The target is an Asp23/Gls24 family envelope stress response protein from Actinomycetes.

Target sequence: MTDPNTTDRDQSEDIADAVVAIDGVVGLHGGMFGEAATYLPGRRIAGIRIGEDGTEVHVTLEFGVSVRETADAVRRTVAAMIDGPIHVTVEDIVRV

Starting binder: SFEENKKRVEKLAKKIKEVGELLEKIFKERGDPIPIVEIEKDPDKENYYRVRVIIPLDGGEITLRIEKELGVELVEKLEIIYKTLKQILEDSQ

Co-folded model of the target and the binder:
Amino acid sequence: MTDPNTTDRDQSEDIADAVVAIDGVVGLHGGMFGEAATYLPGRRIAGIRIGEDGTEVHVTLEFGVSVRETADAVRRTVAAMIDGPIHVTVEDIVRV
Amino acid sequence: SFEENKKRVEKLAKKIKEVGELLEKIFKERGDPIPIVEIEKDPDKENYYRVRVIIPLDGGEITLRIEKELGVELVEKLEIIYKTLKQILEDSQ
């Protein structure tokens, strides 16, 4: 059995970790009905969908940040990790 | 007040649509995919708005999606959307 701590991470998990570390990103957002997610055995990665037409990243941003600059930072961060178009959706803007 | 926020939302929606039309013209002249700027009342929920903005950018797109009842929060979120579109317009000229 492979070591689950080092060899079983899905790429969606790495993308999610990188995105939530970006200044101005409050967190990932799975959509109003949870439709924006990656479903893995025993777990769900909210806000990341990897598909034939590119990668969707759905976020909640902090009130007061530049939406354009923050969304661009998300796009660039994810573009360094996976090929294809990156579709960034801001699902909500909240005060923290 | 409700009536004051309603007037503010209507004014902001008009401004957002105006900027969207300018962006559409610019992107079309450049041969780029056309932005989408949609603001409408929900047909099934009283005083509830749906906003969808899609801006094509290098390597993908940015979508702003806000769904909210009429009120102070909707006004604040529309102000952010307007500011964001204005910045993109300025960067595109």

All structures and outcomes here are computed predictions, untested by experiment.

## Position 62

What does valine in place of Ile62 do to the binder's third strand?

Result: Predicted binding is unchanged. Both side chains rest against target Ala71, so the extra carbon seems dispensable. The starting binder remains the parent sequence.

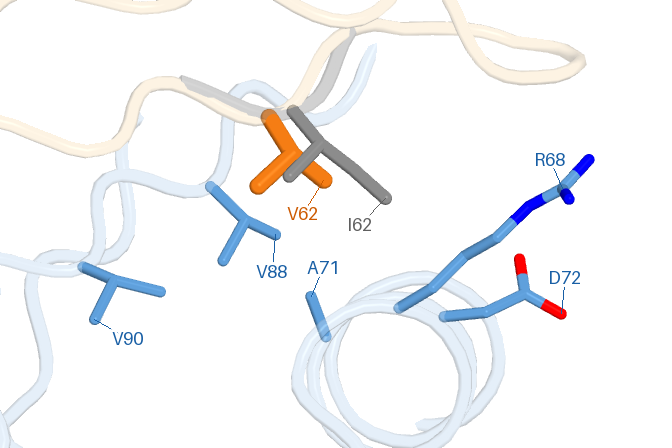
Valine (orange) in place of Ile62 (gray), with target Arg68, Ala71, Asp72, Val88 and Val90 (blue). Here and below, any dashes link polar atoms that lie close in one sampled model; a bond that most other predictions lack is treated as absent in the text.

## Position 58

How does alanine in place of Asp58, in a binder loop, fare?

Result: The calculation shows no preference, and the replacement is dropped. A backbone hydrogen bond to target Arg75 gives way to a glancing contact, apparently at little cost.

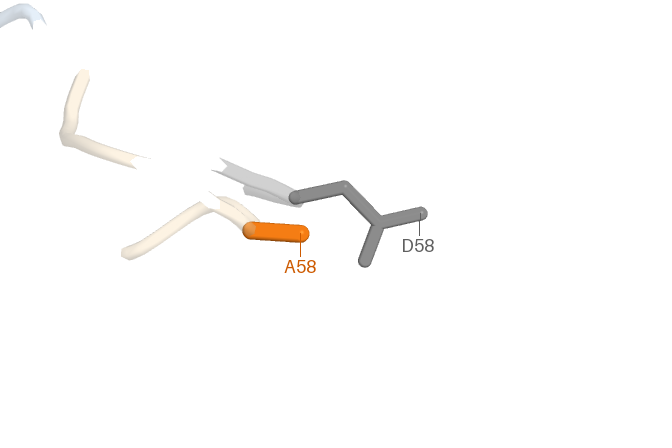
Alanine in place of Asp58, with no target residue near enough to draw.

## Positions 60 and 84

What follows from tyrosine in place of Gly60 in the third strand, plus phenylalanine in place of Thr84 in the binder's second helix?

Result: Expected affinity stays about the same. Tyr60 hydrogen-bonds to target Asp72 and leans on Arg75, while Phe84 reaches target Arg68 as well as Val67. Added contacts need not help, and neither replacement is kept.

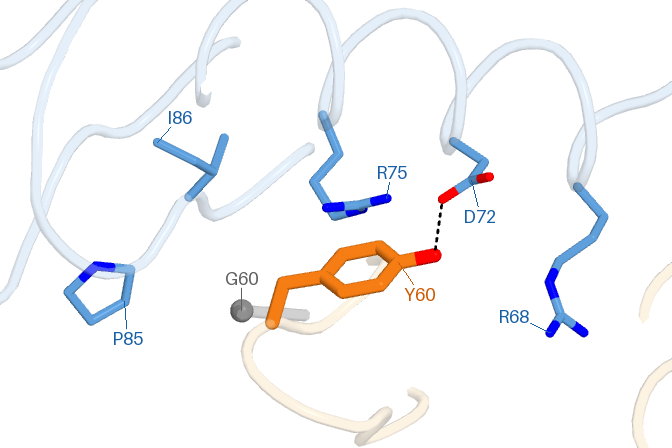
Tyrosine in place of Gly60, with target Arg68, Asp72, Arg75, Pro85 and Ile86.

## Position 65

Does lysine in place of Arg65, in the third strand, matter?

Result: Predicted binding is greatly improved, and this mutant becomes the parent sequence. Lysine keeps the salt bridge to target Glu91 and the backbone hydrogen bond to Val90, gives up the bridge to Glu35 and settles against Thr89. Binder Glu67 also gains contact with target Met32. The slimmer cation may fit better beside the target strand.

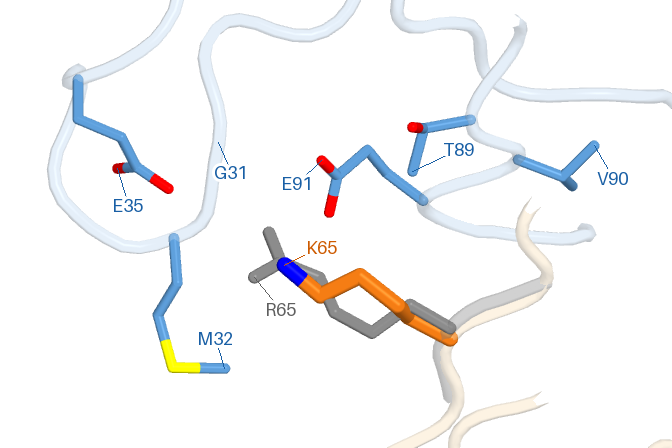
Lysine in place of Arg65, with target Gly31, Met32, Glu35, Thr89, Val90 and Glu91.

## Positions 58 and 87

What about tyrosine in place of Asp58, with glutamate in place of Gln87 in the second helix?

Result: The pair is disfavored by the calculation and set aside. Tyr58 lies against target Asp72 and Arg75, but Glu87 only grazes target Arg68, where glutamine packed. Binder Gly59 loses its backbone bond to target Ile86, and binder Thr84 leaves target Val67. Either replacement could be responsible.

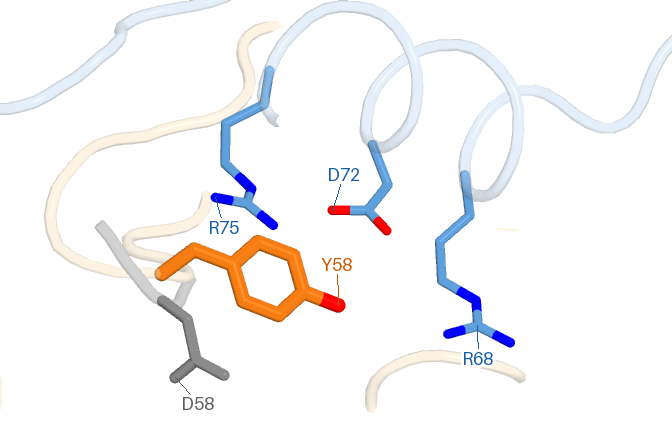
Tyrosine in place of Asp58, with target Arg68, Asp72 and Arg75.

## Position 59

How does the binder's loop respond to leucine in place of Gly59?

Result: Predicted binding is sharply reduced, so glycine stays. The backbone bond to target Ile86 survives, though binder Glu67 loses target Met32. These contacts explain little; perhaps the loop needs glycine's backbone freedom.

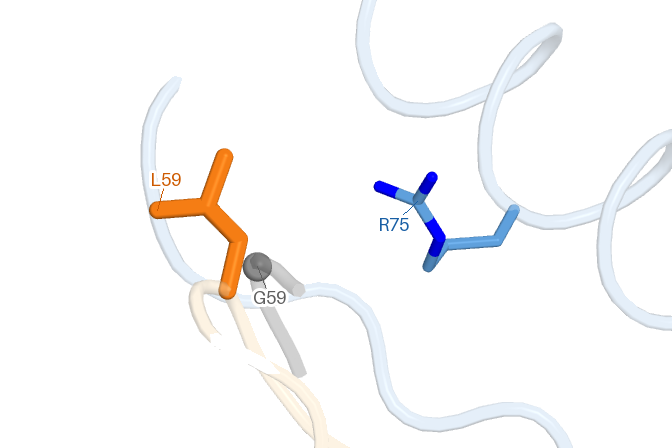
Leucine in place of Gly59, with target Arg75.

## Position 65 again

What happens with tyrosine in place of Lys65?

Result: Predicted binding is essentially unchanged, and lysine stays. Tyrosine trades target Thr89, Val90 and Glu91 for Met32. The binder shifts, its Gly59 and Glu61 now pairing with the backbone of target Val88 and Val90. This new alignment may offset the lost salt bridge.

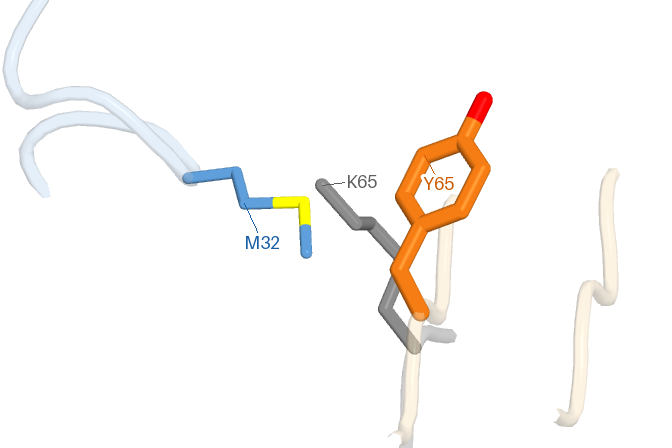
Tyrosine in place of Lys65, with target Met32 and the old binder laid onto the new pose.

## Position 88

What does valine in place of Ile88 do in the second helix?

Result: The calculation favors neither, and isoleucine is retained. The shorter valine hardly reaches target Arg68, suggesting that close packing here is not essential.

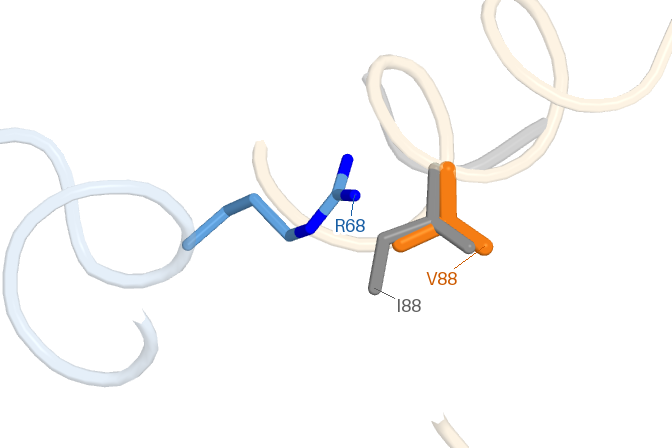
Valine in place of Ile88, with target Arg68.

## Position 80

And leucine in place of Ile80, on the same helix?

Result: This replacement is predicted to destabilize the complex markedly and is rejected. Leucine keeps target Ile93 but exchanges Phe63 for Val67, and binder Glu67 loses target Met32. With size and hydrophobicity so alike, branching probably decides the fit to this nonpolar patch.

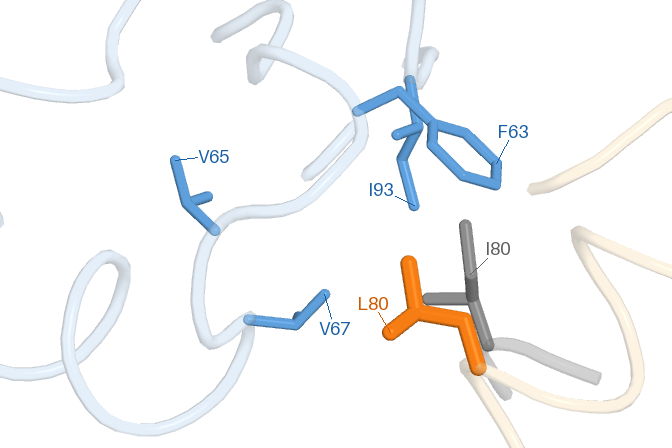
Leucine in place of Ile80, with target Phe63, Val65, Val67 and Ile93.

## Position 67

What comes of methionine in place of Glu67 in the binder's third strand?

Result: It is expected to reduce affinity, so glutamate stays. Either residue touches target Met32, but binder Leu64 loses target Val67, hinting at a cost elsewhere in the interface.

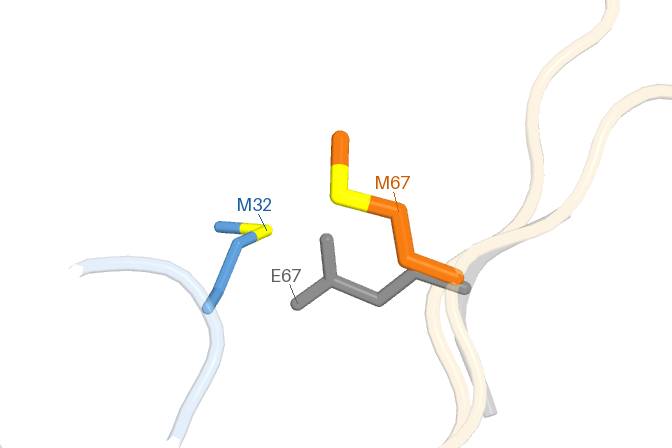
Methionine in place of Glu67, with target Met32.

## Position 60

How does tryptophan in place of Gly60 fare?

Result: The calculation strongly disfavors it, and glycine remains. The ring contacts target Ala71, Asp72, Arg75 and Val88, but binder Gly59 and Glu61 lose their backbone bonds to target Ile86, and binder Leu64 leaves target Val67. Since tyrosine is tolerated alongside Phe84, the larger ring may be what pries the strands apart.

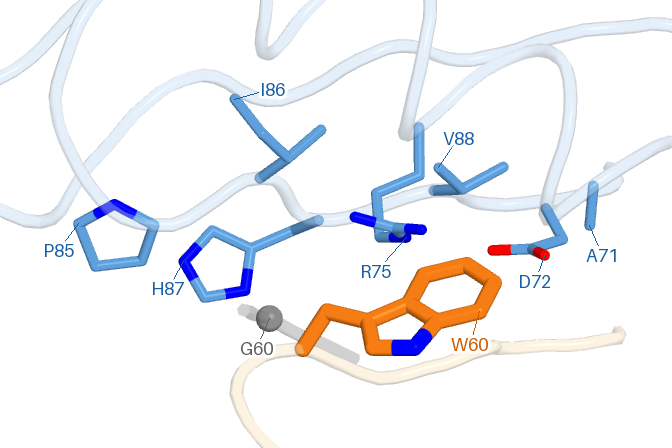
Tryptophan in place of Gly60, with target Ala71, Asp72, Arg75, Pro85, Ile86, His87 and Val88.

## Position 88 again

What is the effect of lysine in place of Ile88?

Result: Predicted binding is greatly reduced, and the mutant is discarded. Lysine finds no lasting partner, while binder Glu67 and Thr84 lose target Met32 and Val67, respectively. Given that valine is tolerated, repulsion from target Arg68 is a likelier cause than lost packing at this position.

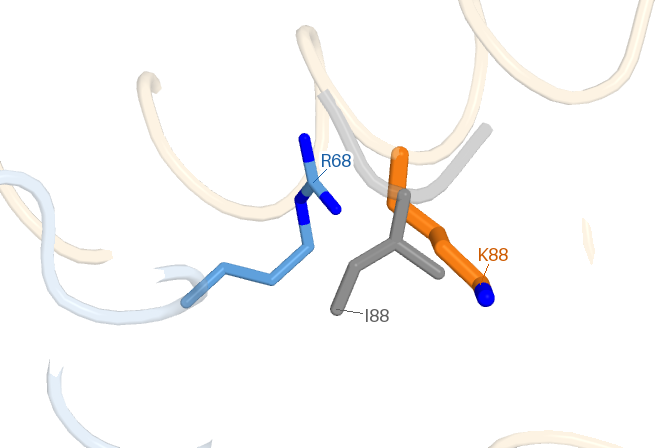
Lysine in place of Ile88, with target Arg68.

## Position 61

How does the third strand take valine in place of Glu61?

Result: The replacement is expected to reduce affinity substantially, so the parent sequence stands. Valine keeps contact with target His87 and the backbone bond to Val88, but loses the bond to Ile86. Binder Leu64 also leaves target Val67. The strand pairing may be fraying.

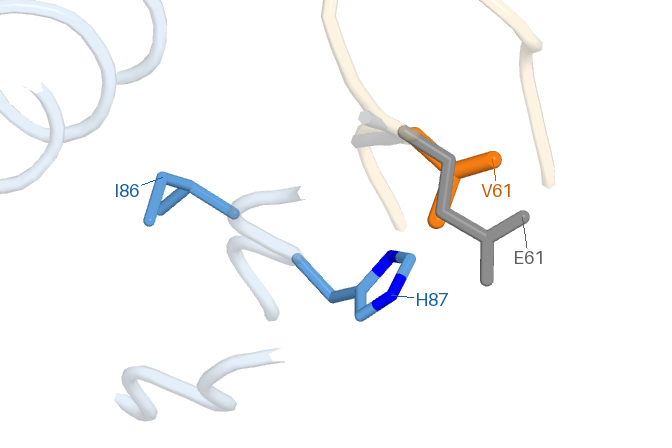
Valine in place of Glu61, with target Ile86 and His87.

## Positions 57 and 61

What if valine in place of Glu61 comes with alanine in place of Leu57, in the binder's second strand?

Result: The pair is predicted to stabilize the complex and becomes the parent sequence. Leu57 skims target Arg68 and Asp72, whereas Ala57 skims Arg75. Binder Asp58 now packs against that arginine and forms a salt bridge, and Val61 adds a backbone hydrogen bond to target His87. Backbone bonds to target Ile86 disappear, as do contacts from binder Glu67 and Thr84.

The smaller alanine may let the loop resettle. It helps when Val61 is present, but its effect alone is unknown.

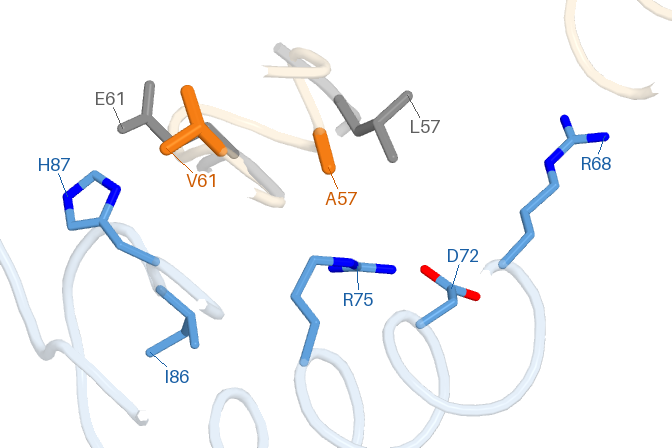
Alanine in place of Leu57 and valine in place of Glu61, with target Arg68, Asp72, Arg75, Ile86 and His87.

## Position 13

Does valine in place of Ala13, in the binder's first helix, make a difference?

Result: It is expected to enhance affinity and joins the parent sequence. Neither residue steadily touches the target, so contacts offer no explanation. Better packing within the binder is one possibility.

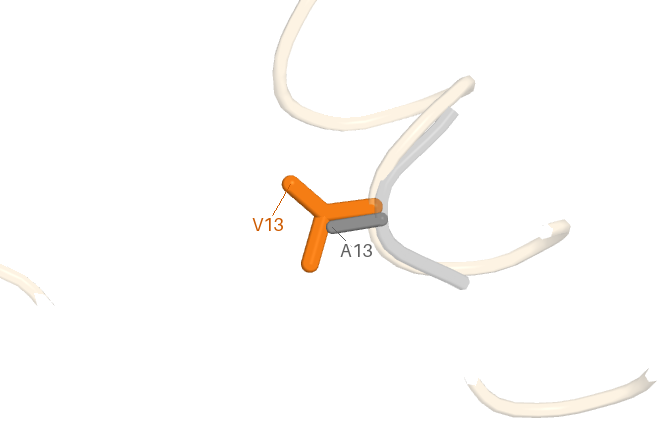
Valine in place of Ala13, with no target residue near enough to draw.

## Positions 62 and 65

What do phenylalanine in place of Ile62 and tyrosine in place of Lys65 do together?

Result: Predicted binding is severely reduced, and neither is kept. Phe62 touches target Val67 as well as Ala71. Tyr65 keeps the backbone bond to target Val90 but trades Thr89 and Glu91 for Met32. Binder Asp58 loses its salt bridge, and binder Leu64 and Ile80 lose target Val67. Phenylalanine may crowd them out, though it is never tried alone.

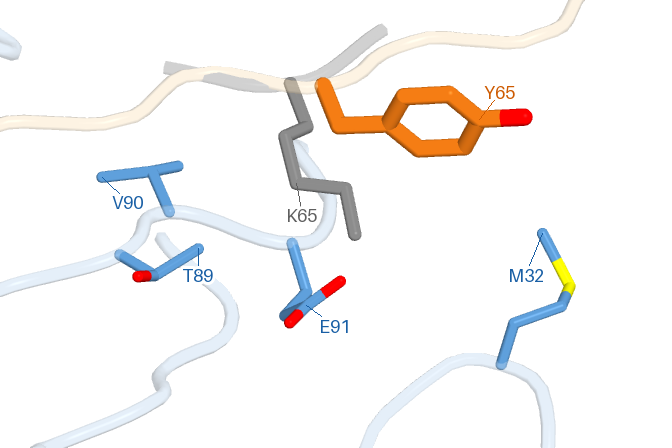
Tyrosine in place of Lys65, with target Met32, Thr89, Val90 and Glu91.

## What this target wants

The best design carries Val13, Ala57, Val61 and Lys65, with a confidently modelled interface and predicted binding greatly improved over the start.

Final binder: SFEENKKRVEKLVKKIKEVGELLEKIFKERGDPIPIVEIEKDPDKENYYRVRVIIPADGGVITLKIEKELGVELVEKLEIIYKTLKQILEDSQ

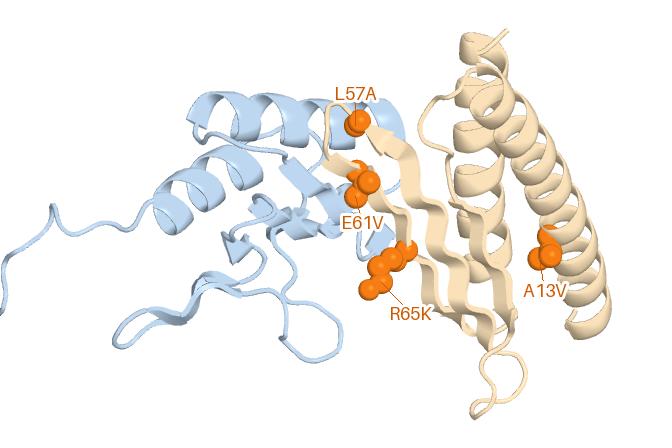
The final complex, with the target pale blue, the binder pale orange and side chains that differ from the start as orange spheres.

The predictions favor a binder strand whose Val61, Thr63 and Lys65 pair with the backbone of target Val88 and Val90. Between them, nonpolar Ile62 and Leu64 cover target Ala71, Val67 and Val90. Lysine is preferred to arginine opposite target Glu91.

On the binder's second helix, they favor isoleucine at 80, against target Phe63, Val67 and Ile93, and a nonpolar residue at 88. Binder Asp58, Glu76, Lys77 and Asp91 supply opposite charges for target Arg75, Arg95, Asp92 and Arg68, respectively, although only Asp58 is varied here. Valine is favored at binder position 13, and at 61 only alongside Ala57.

The calculation disfavors leucine at binder positions 59 and 80, tryptophan at 60, methionine at 67 and lysine at 88, along with the pairs Tyr58 with Glu87 and Phe62 with Tyr65. No mutant that adds an aromatic ring improves predicted binding, which suggests that fit and strand pairing matter more here than extra contacts.